Replacing residues in a minibinder against a ribonuclease P protein

A phenylalanine projects from a helix of the ribonuclease P protein component of Parcubacteria group bacterium ADurb.Bin016, at a site rich in lysine and arginine. This protein was the target of a 76-residue minibinder. Every structure and binding outcome here was predicted by computation, not measured.

Target sequence: MLKKQYHLTKKKDFNRLFKAAETKYYGKLIGVRVVTNGLNYNRFGFIVSRRYCRLATERNLIKRRLASIVKENLCKMVKGYDIVIVVIAPYSLLKFDDLQQELIKAWKKLKLIV

Starting binder: QELTFDEYADKIYAILDKQGYIAFVYQGDEDDEDEEPWYQLSVMTKDGDDVYVNFFPAEEAVEEAKAFLEELEAQQ

Backbone model:
């Protein structure tokens, strides 16, 4: 489980990621935005829209899958960034292995993992 | 005739999909119980270049969606 201190949930944080982010990846299932945060650790926001996941149970499941992938990779990521992960595909396409593969691809492209 | 927020949002998505954009609405209150409820409407290209990003209070969501839809329809 990803600890609360690593979560972005405030309006001001999402505003900053959508107004200031210079580094972005958008693929088939997810988009990723990155901005420096001045801390010695990364923070993660998860945007799972009603458009793509109509049920609250679906949105919660997808957020848990994303958080699990983040937790599994946290220690090998470059630190000091606020990161938002945006789901851009419908629930039926959001399998754990596919999310994991695309997230790791995104993080490598964004230089967050070597 | 007033539509629900979801009905306005679905019409917005249909127009923007035809134009090749990615559009979504995020509900900020799902993850933070201490903050006043807010919504984010975002539209971007497939490469993630922002076309429109707006943040508004939840009680304004229907009127904001209606106004945005009217603007899109006027541009068609």
């Amino acid at each position: 489980m990803l600890k609360k201190q690593y979560h972005l949930t405030k309006k001001k944080d999402f505003n900053r990621l959508f107004k200031a982010a210079e580094t972005k990846y958008y693929g088939k299932l997810i988009g990723v935005r990155v901005v420096t945060n001045g801390l010695n650790y990364n923070r993660f926001g998860f945007i799972v829209s009603r458009r793509y996941c109509r049920l609250a149970t679906e949105r919660n499941l997808i957020k848990r899958r994303l958080a699990s992938i983040v937790k599994e990779n946290l220690c090998k990521m470059v630190k000091g960034y606020d990161i938002v992960i945006v789901v851009i595909a419908p629930y039926s396409l959001l399998k754990f292995d596919d999310l994991q593969q695309e997230l790791i691809k995104a993080w490598k492209k964004l230089k967050l993992i070597v | 005739q007033e539509l629900t927020f979801d009905e306005y949002a679905d019409k917005i998505y249909a127009i923007l999909d035809k134009q090749g954009y990615i559009a979504f609405v995020y509900q900020g209150d799902e993850d933070d119980e201490d903050e006043e409820p807010w919504y984010q409407l975002s539209v971007m290209t497939k490469d993630g270049d922002d076309v429109y990003v707006n943040f508004f209070p939840a009680e304004e969501a229907v009127e904001e969606a209606k106004a945005f839809l009217e603007e899109l329809e006027a541009q068609q």

Each candidate was made from the template, the best design so far, and compared with it. Residues belong to the binder unless marked as the target's.

The first candidate combined Ala23Glu, Phe24Thr, Tyr26Lys and Phe55His. Ala23 had made a backbone hydrogen bond to target Arg51, while the three aromatics covered a surface including target Phe14, Phe18 and Ile47. The candidate was predicted to perform far worse than the template. No reliable pose emerged; lost aromatic packing was a plausible cause, though no replacement was isolated.

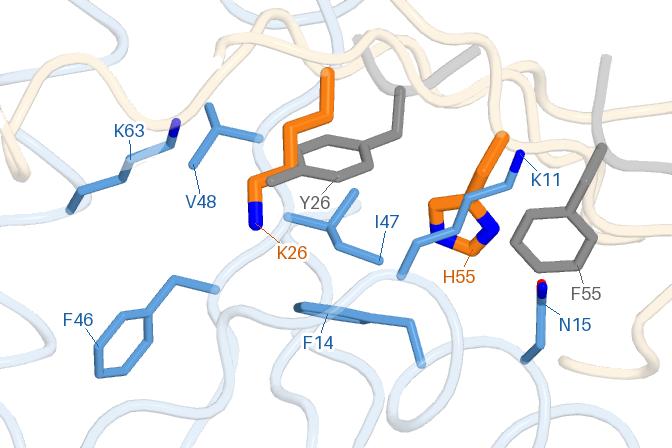
Phe55His and Tyr26Lys near target Phe14, Ile47 and Lys63, with old side chains gray, new ones orange and target residues blue. Throughout, dashed lines are the polar contacts of just the one model drawn; the text goes by what most predictions agree on, which may be fewer bonds.

Gln40Thr shortened a strand residue that lay against target Phe18. Predicted affinity was compromised. Threonine made no lasting contact, probably for lack of reach, and Tyr26 lost its packing on target Phe14.

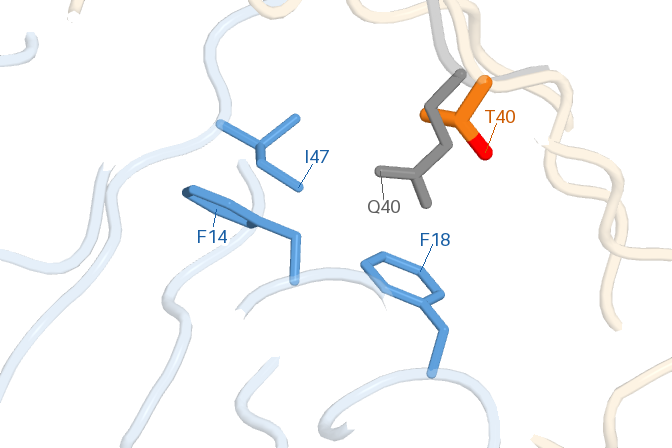
Gln40Thr with target Phe14, Phe18 and Ile47.

Val25Leu altered a strand residue whose backbone hydrogen-bonded to target Ser49. Computed binding showed essentially no change. Leucine only grazed target Ser49 and Arg50, suggesting that the lost bond was dispensable or offset by a new salt bridge from Asp10 to target Arg54.

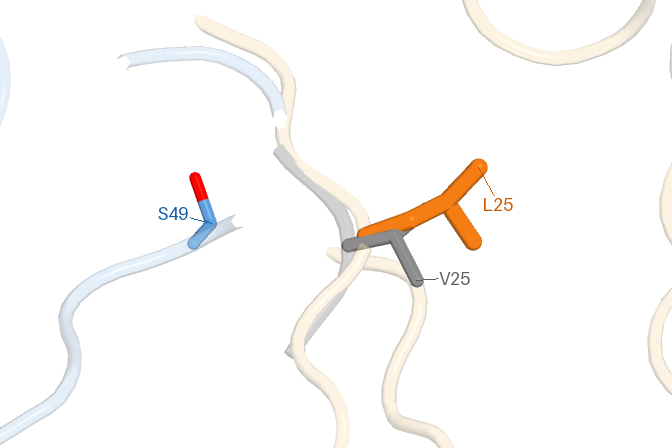
Val25Leu beside target Ser49.

Asp17Leu replaced a helix residue salt-bridged to target Arg51. The model expected diminished binding. Leucine hardly reached the arginine and could not pair with its charge, which likely outweighed the Asp10 bridge that appeared here too.

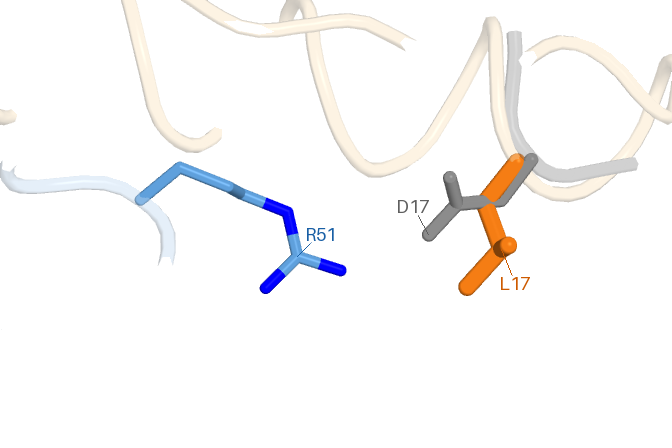
Asp17Leu beside target Arg51.

Lys46Arg changed a loop residue that brushed target Tyr26. The prediction put it on par with the template. Arginine kept both the charge and the marginal contact, so little difference was understandable.

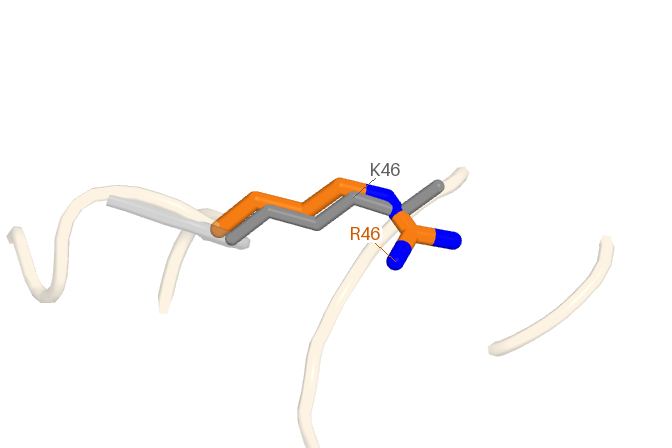
Lys46Arg, with no target residue close enough to draw.

Asp6Ile, Asp17Tyr, Gln27Phe and Glu35Gln came together. The aspartates had paired with target Arg50 and Arg51, Gln27 had skimmed target Arg50, and Glu35 had contacted target Lys10 and Lys11. Predicted affinity was severely compromised. The pose became uncertain, perhaps because so much negative charge was withdrawn from a basic surface.

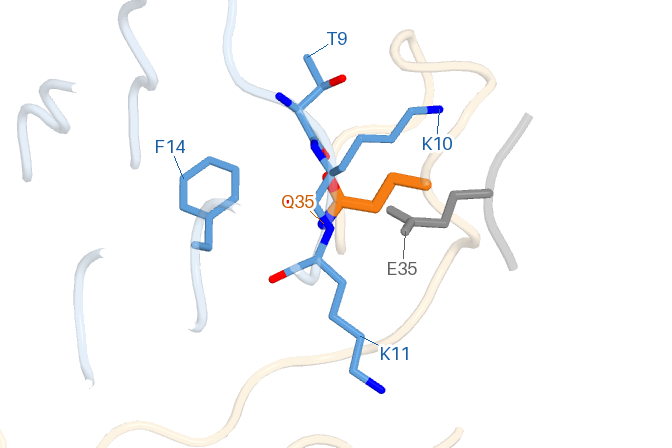
Glu35Gln, laid onto the earlier design's pose, near target Lys10 and Lys11.

Trp38Asp replaced a strand residue packed against target Lys11 and Phe14. Computed binding showed a large decrease. Aspartate formed a salt bridge with target Lys11, but neither it nor Phe55 retained contact with target Phe14. An ion pair evidently could not substitute for the broad indole ring.

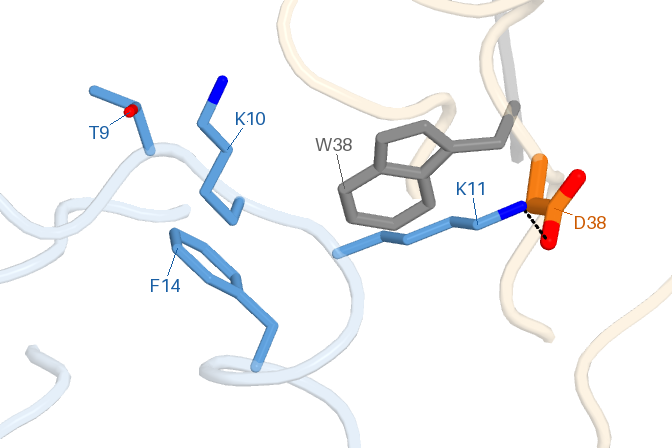
Trp38Asp with target Lys11 and Phe14.

Glu35Lys reversed the charge of a loop residue that rested on target Lys10 and hydrogen-bonded to the backbone of target Lys11. The model expected about the same binding. Lysine held no stable contact, so the glutamate's interactions probably contributed little.

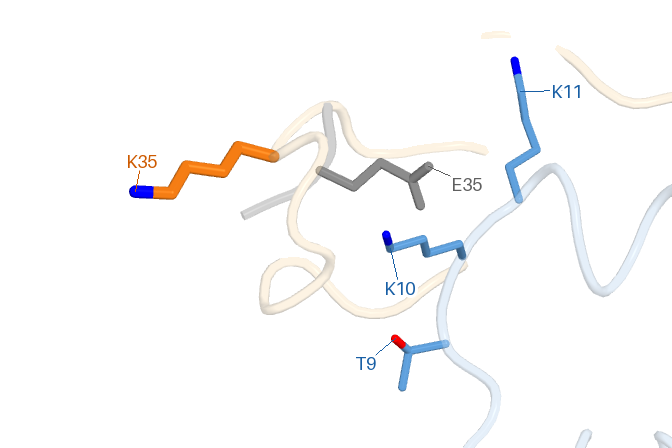
Glu35Lys near target Thr9, Lys10 and Lys11.

Ala65Val enlarged a residue in the second helix with no persistent target contact. The candidate was predicted to outperform the template and took its place. Valine also stayed off the interface. Asp10 gained its bridge to target Arg54 and Val25 lost its backbone bond, but both shifts had occurred without benefit before, so the contacts did not explain the gain.

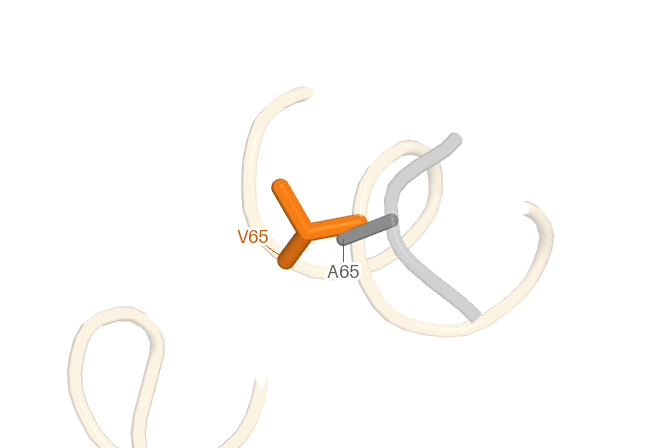
Ala65Val, with no target residue close enough to draw.

Phe5Leu, Ala23Ser, Gln40Ile and Asp50Asn were introduced together. Phe5 had no regular contact, Ala23 bonded through its backbone to target Arg51, Gln40 lay on target Phe18, and Asp50 paired with target Arg33. Predicted affinity improved, and all four were carried into the template alongside Val65. Ser23 added a hydrogen bond to target Arg51, Asn50 bonded to the backbone of target Phe18, and Ile40 touched the target only lightly. Tyr26 gained packing on target Val48 and Ser49 and a hydrogen bond to target Lys63. These additions may have helped, but no single replacement could be credited.

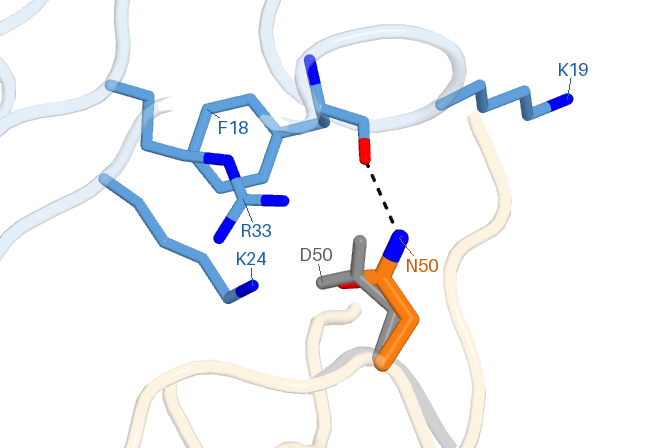
Asp50Asn with target Phe18, Lys19, Lys24 and Arg33.

Another candidate carried Asp10Phe, Tyr13Arg, Asp29Ser and Asp31Ser. Asp10 had bridged to target Arg54, Tyr13 had packed on target Arg51 and Asp31 on target Thr9, while Asp29 had no settled partner. Computed binding fell steeply. The binder adopted a different pose, with positions 10 and 13 disengaged and Ser29 against target Val48 and Arg50. Removing acids while adding an arginine probably suited this positive site poorly.

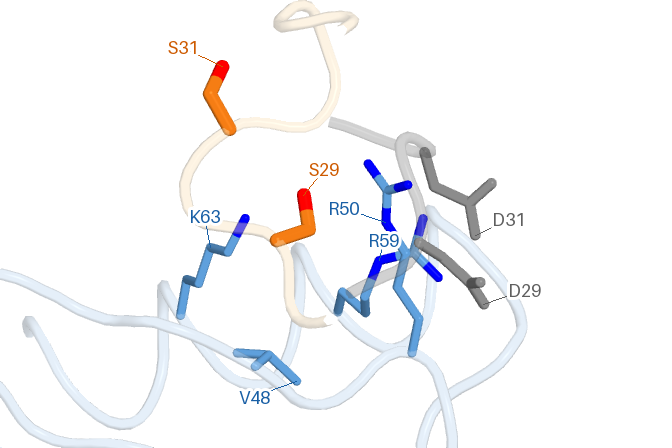
Asp29Ser and Asp31Ser, with the old binder laid onto the new pose, near target Val48, Arg50 and Lys63.

Ile22Tyr, Asp29Ser, Ser42Asn and Phe55Met formed the next candidate. Ile22 had packed on target Ile88, Asp29 was unengaged, Ser42 grazed target Phe18, and Phe55 lay along the target helix from Lys11 to Lys19. The model expected weaker binding. Asn42 gained packing on target Phe18, but Tyr22 scarcely met target Ile88 and Met55 lost target Lys19. Either loss might have contributed.

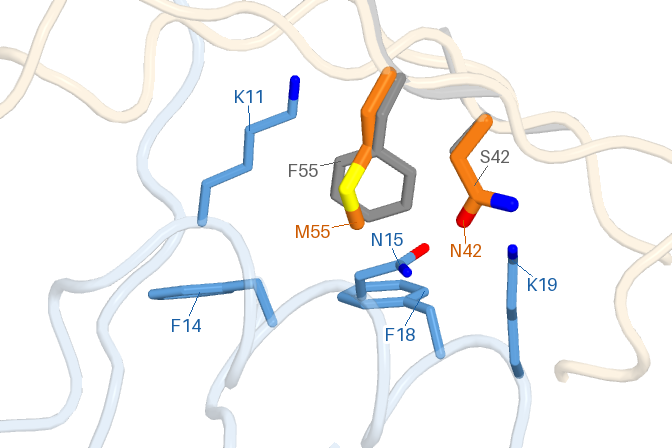
Phe55Met and Ser42Asn with target Phe14, Asn15, Phe18 and Lys19.

Gln1His changed the amino-terminal residue, which had no consistent target contact. It was predicted to match the template. Histidine made none either, as suited a position outside the interface.

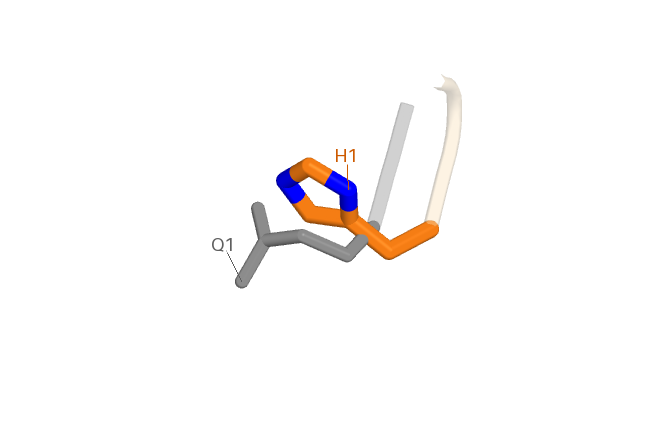
Gln1His, with no target residue close enough to draw.

Tyr26Lys was then tried alone. The tyrosine had packed along target Ile47, Val48 and Ser49 and hydrogen-bonded to target Lys63 and the backbone of target Phe46. Predicted affinity dropped sharply. Lysine kept the packing contacts but lost the hydrogen bonds and brought its charge near target Lys63, which likely repelled it.

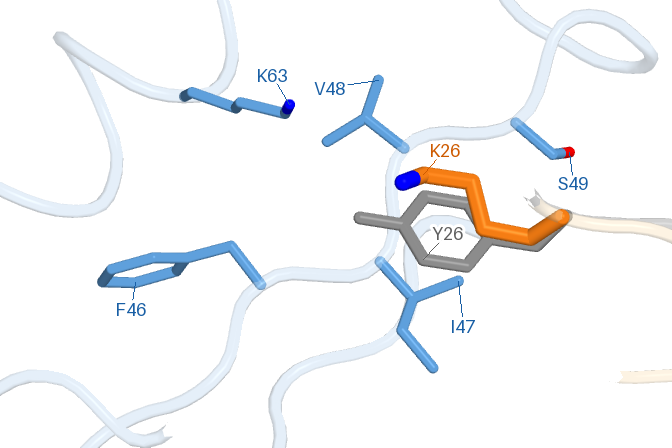
Tyr26Lys with target Phe46, Ile47, Val48, Ser49 and Lys63.

Phe24Trp enlarged a strand residue nestled among target Phe18, Ile47, Ser49 and Val86. Computed binding decreased. Tryptophan lost target Ser49, while Ile22 left target Ile88 and Ser23 lost its added bond to target Arg51. The bigger ring seemed to disturb its neighbors on the strand.

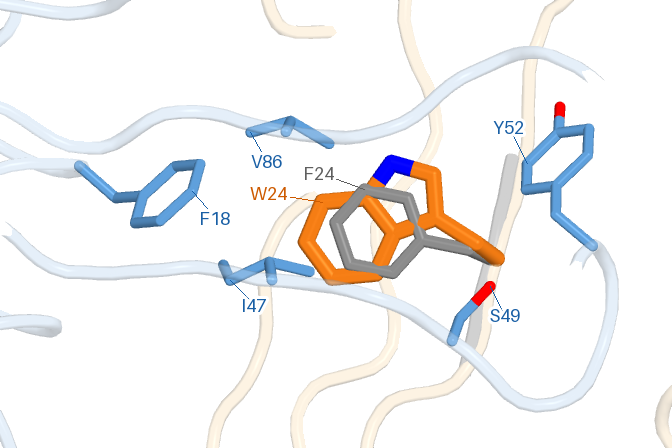
Phe24Trp among target Phe18, Ile47, Ser49 and Val86.

Asp10Gln, Ser23Asp, Tyr26Asp and Asp29Asn were combined. Asp10 had paired with target Arg54, Ser23 had bonded to target Arg51, Tyr26 had reached target Phe46 through Ser49 and Lys63, and Asp29 was free. The model expected greatly diminished binding. Asp23 formed a salt bridge with target Arg51, but Gln10 disengaged and Asp26 lost the bonds to target Phe46 and Lys63. Although not isolated, the change at position 26 suggested that complementary charge could not replace tyrosine.

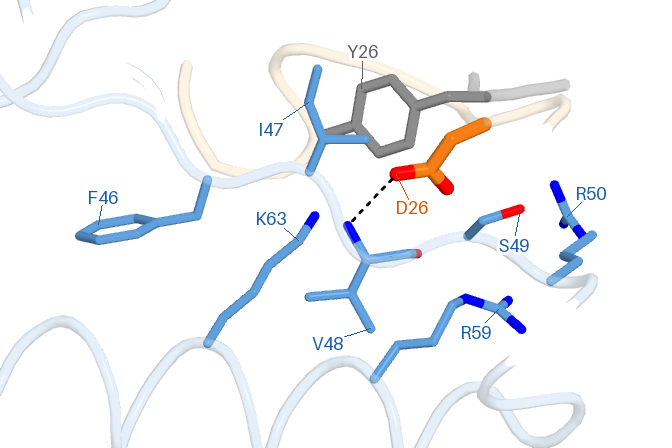
Tyr26Asp with target Phe46, Ile47, Val48, Ser49 and Lys63.

The best design overall carried Phe5Leu, Ala23Ser, Gln40Ile, Asp50Asn and Ala65Val. It was predicted to bind far better than the starting binder, with a confidently modelled interface.

Final binder: QELTLDEYADKIYAILDKQGYISFVYQGDEDDEDEEPWYILSVMTKDGDNVYVNFFPAEEAVEEVKAFLEELEAQQ

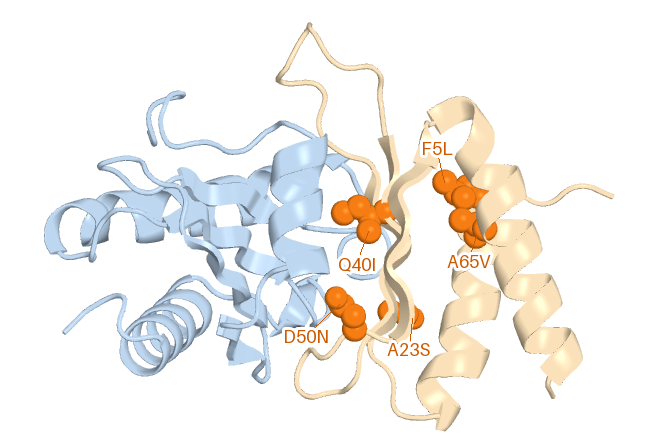
The final complex, with the target pale blue, the binder pale orange and side chains differing from the start as orange spheres.

For this target, the predictions favor an aromatic center: phenylalanine at 24 against target Phe18 and Ile47, tyrosine at 26 reaching target Lys63, and tryptophan at 38 over target Lys11 and Phe14. Phe55 covers the same target helix, though it was never replaced alone. At the rim, they favor aspartate at 17 facing target Arg51 and, less certainly, aspartate at 10 facing target Arg54. Ser23, Ile40 and Asn50 are supported only as a group with Leu5, and Val65 is favored for no evident reason. Positions 1, 25, 35 and 46 tolerated the replacements tried. The predictions argue against trading the central rings for charges, enlarging position 24 to tryptophan, placing threonine at 40, or stripping several acids from the face that meets this basic site.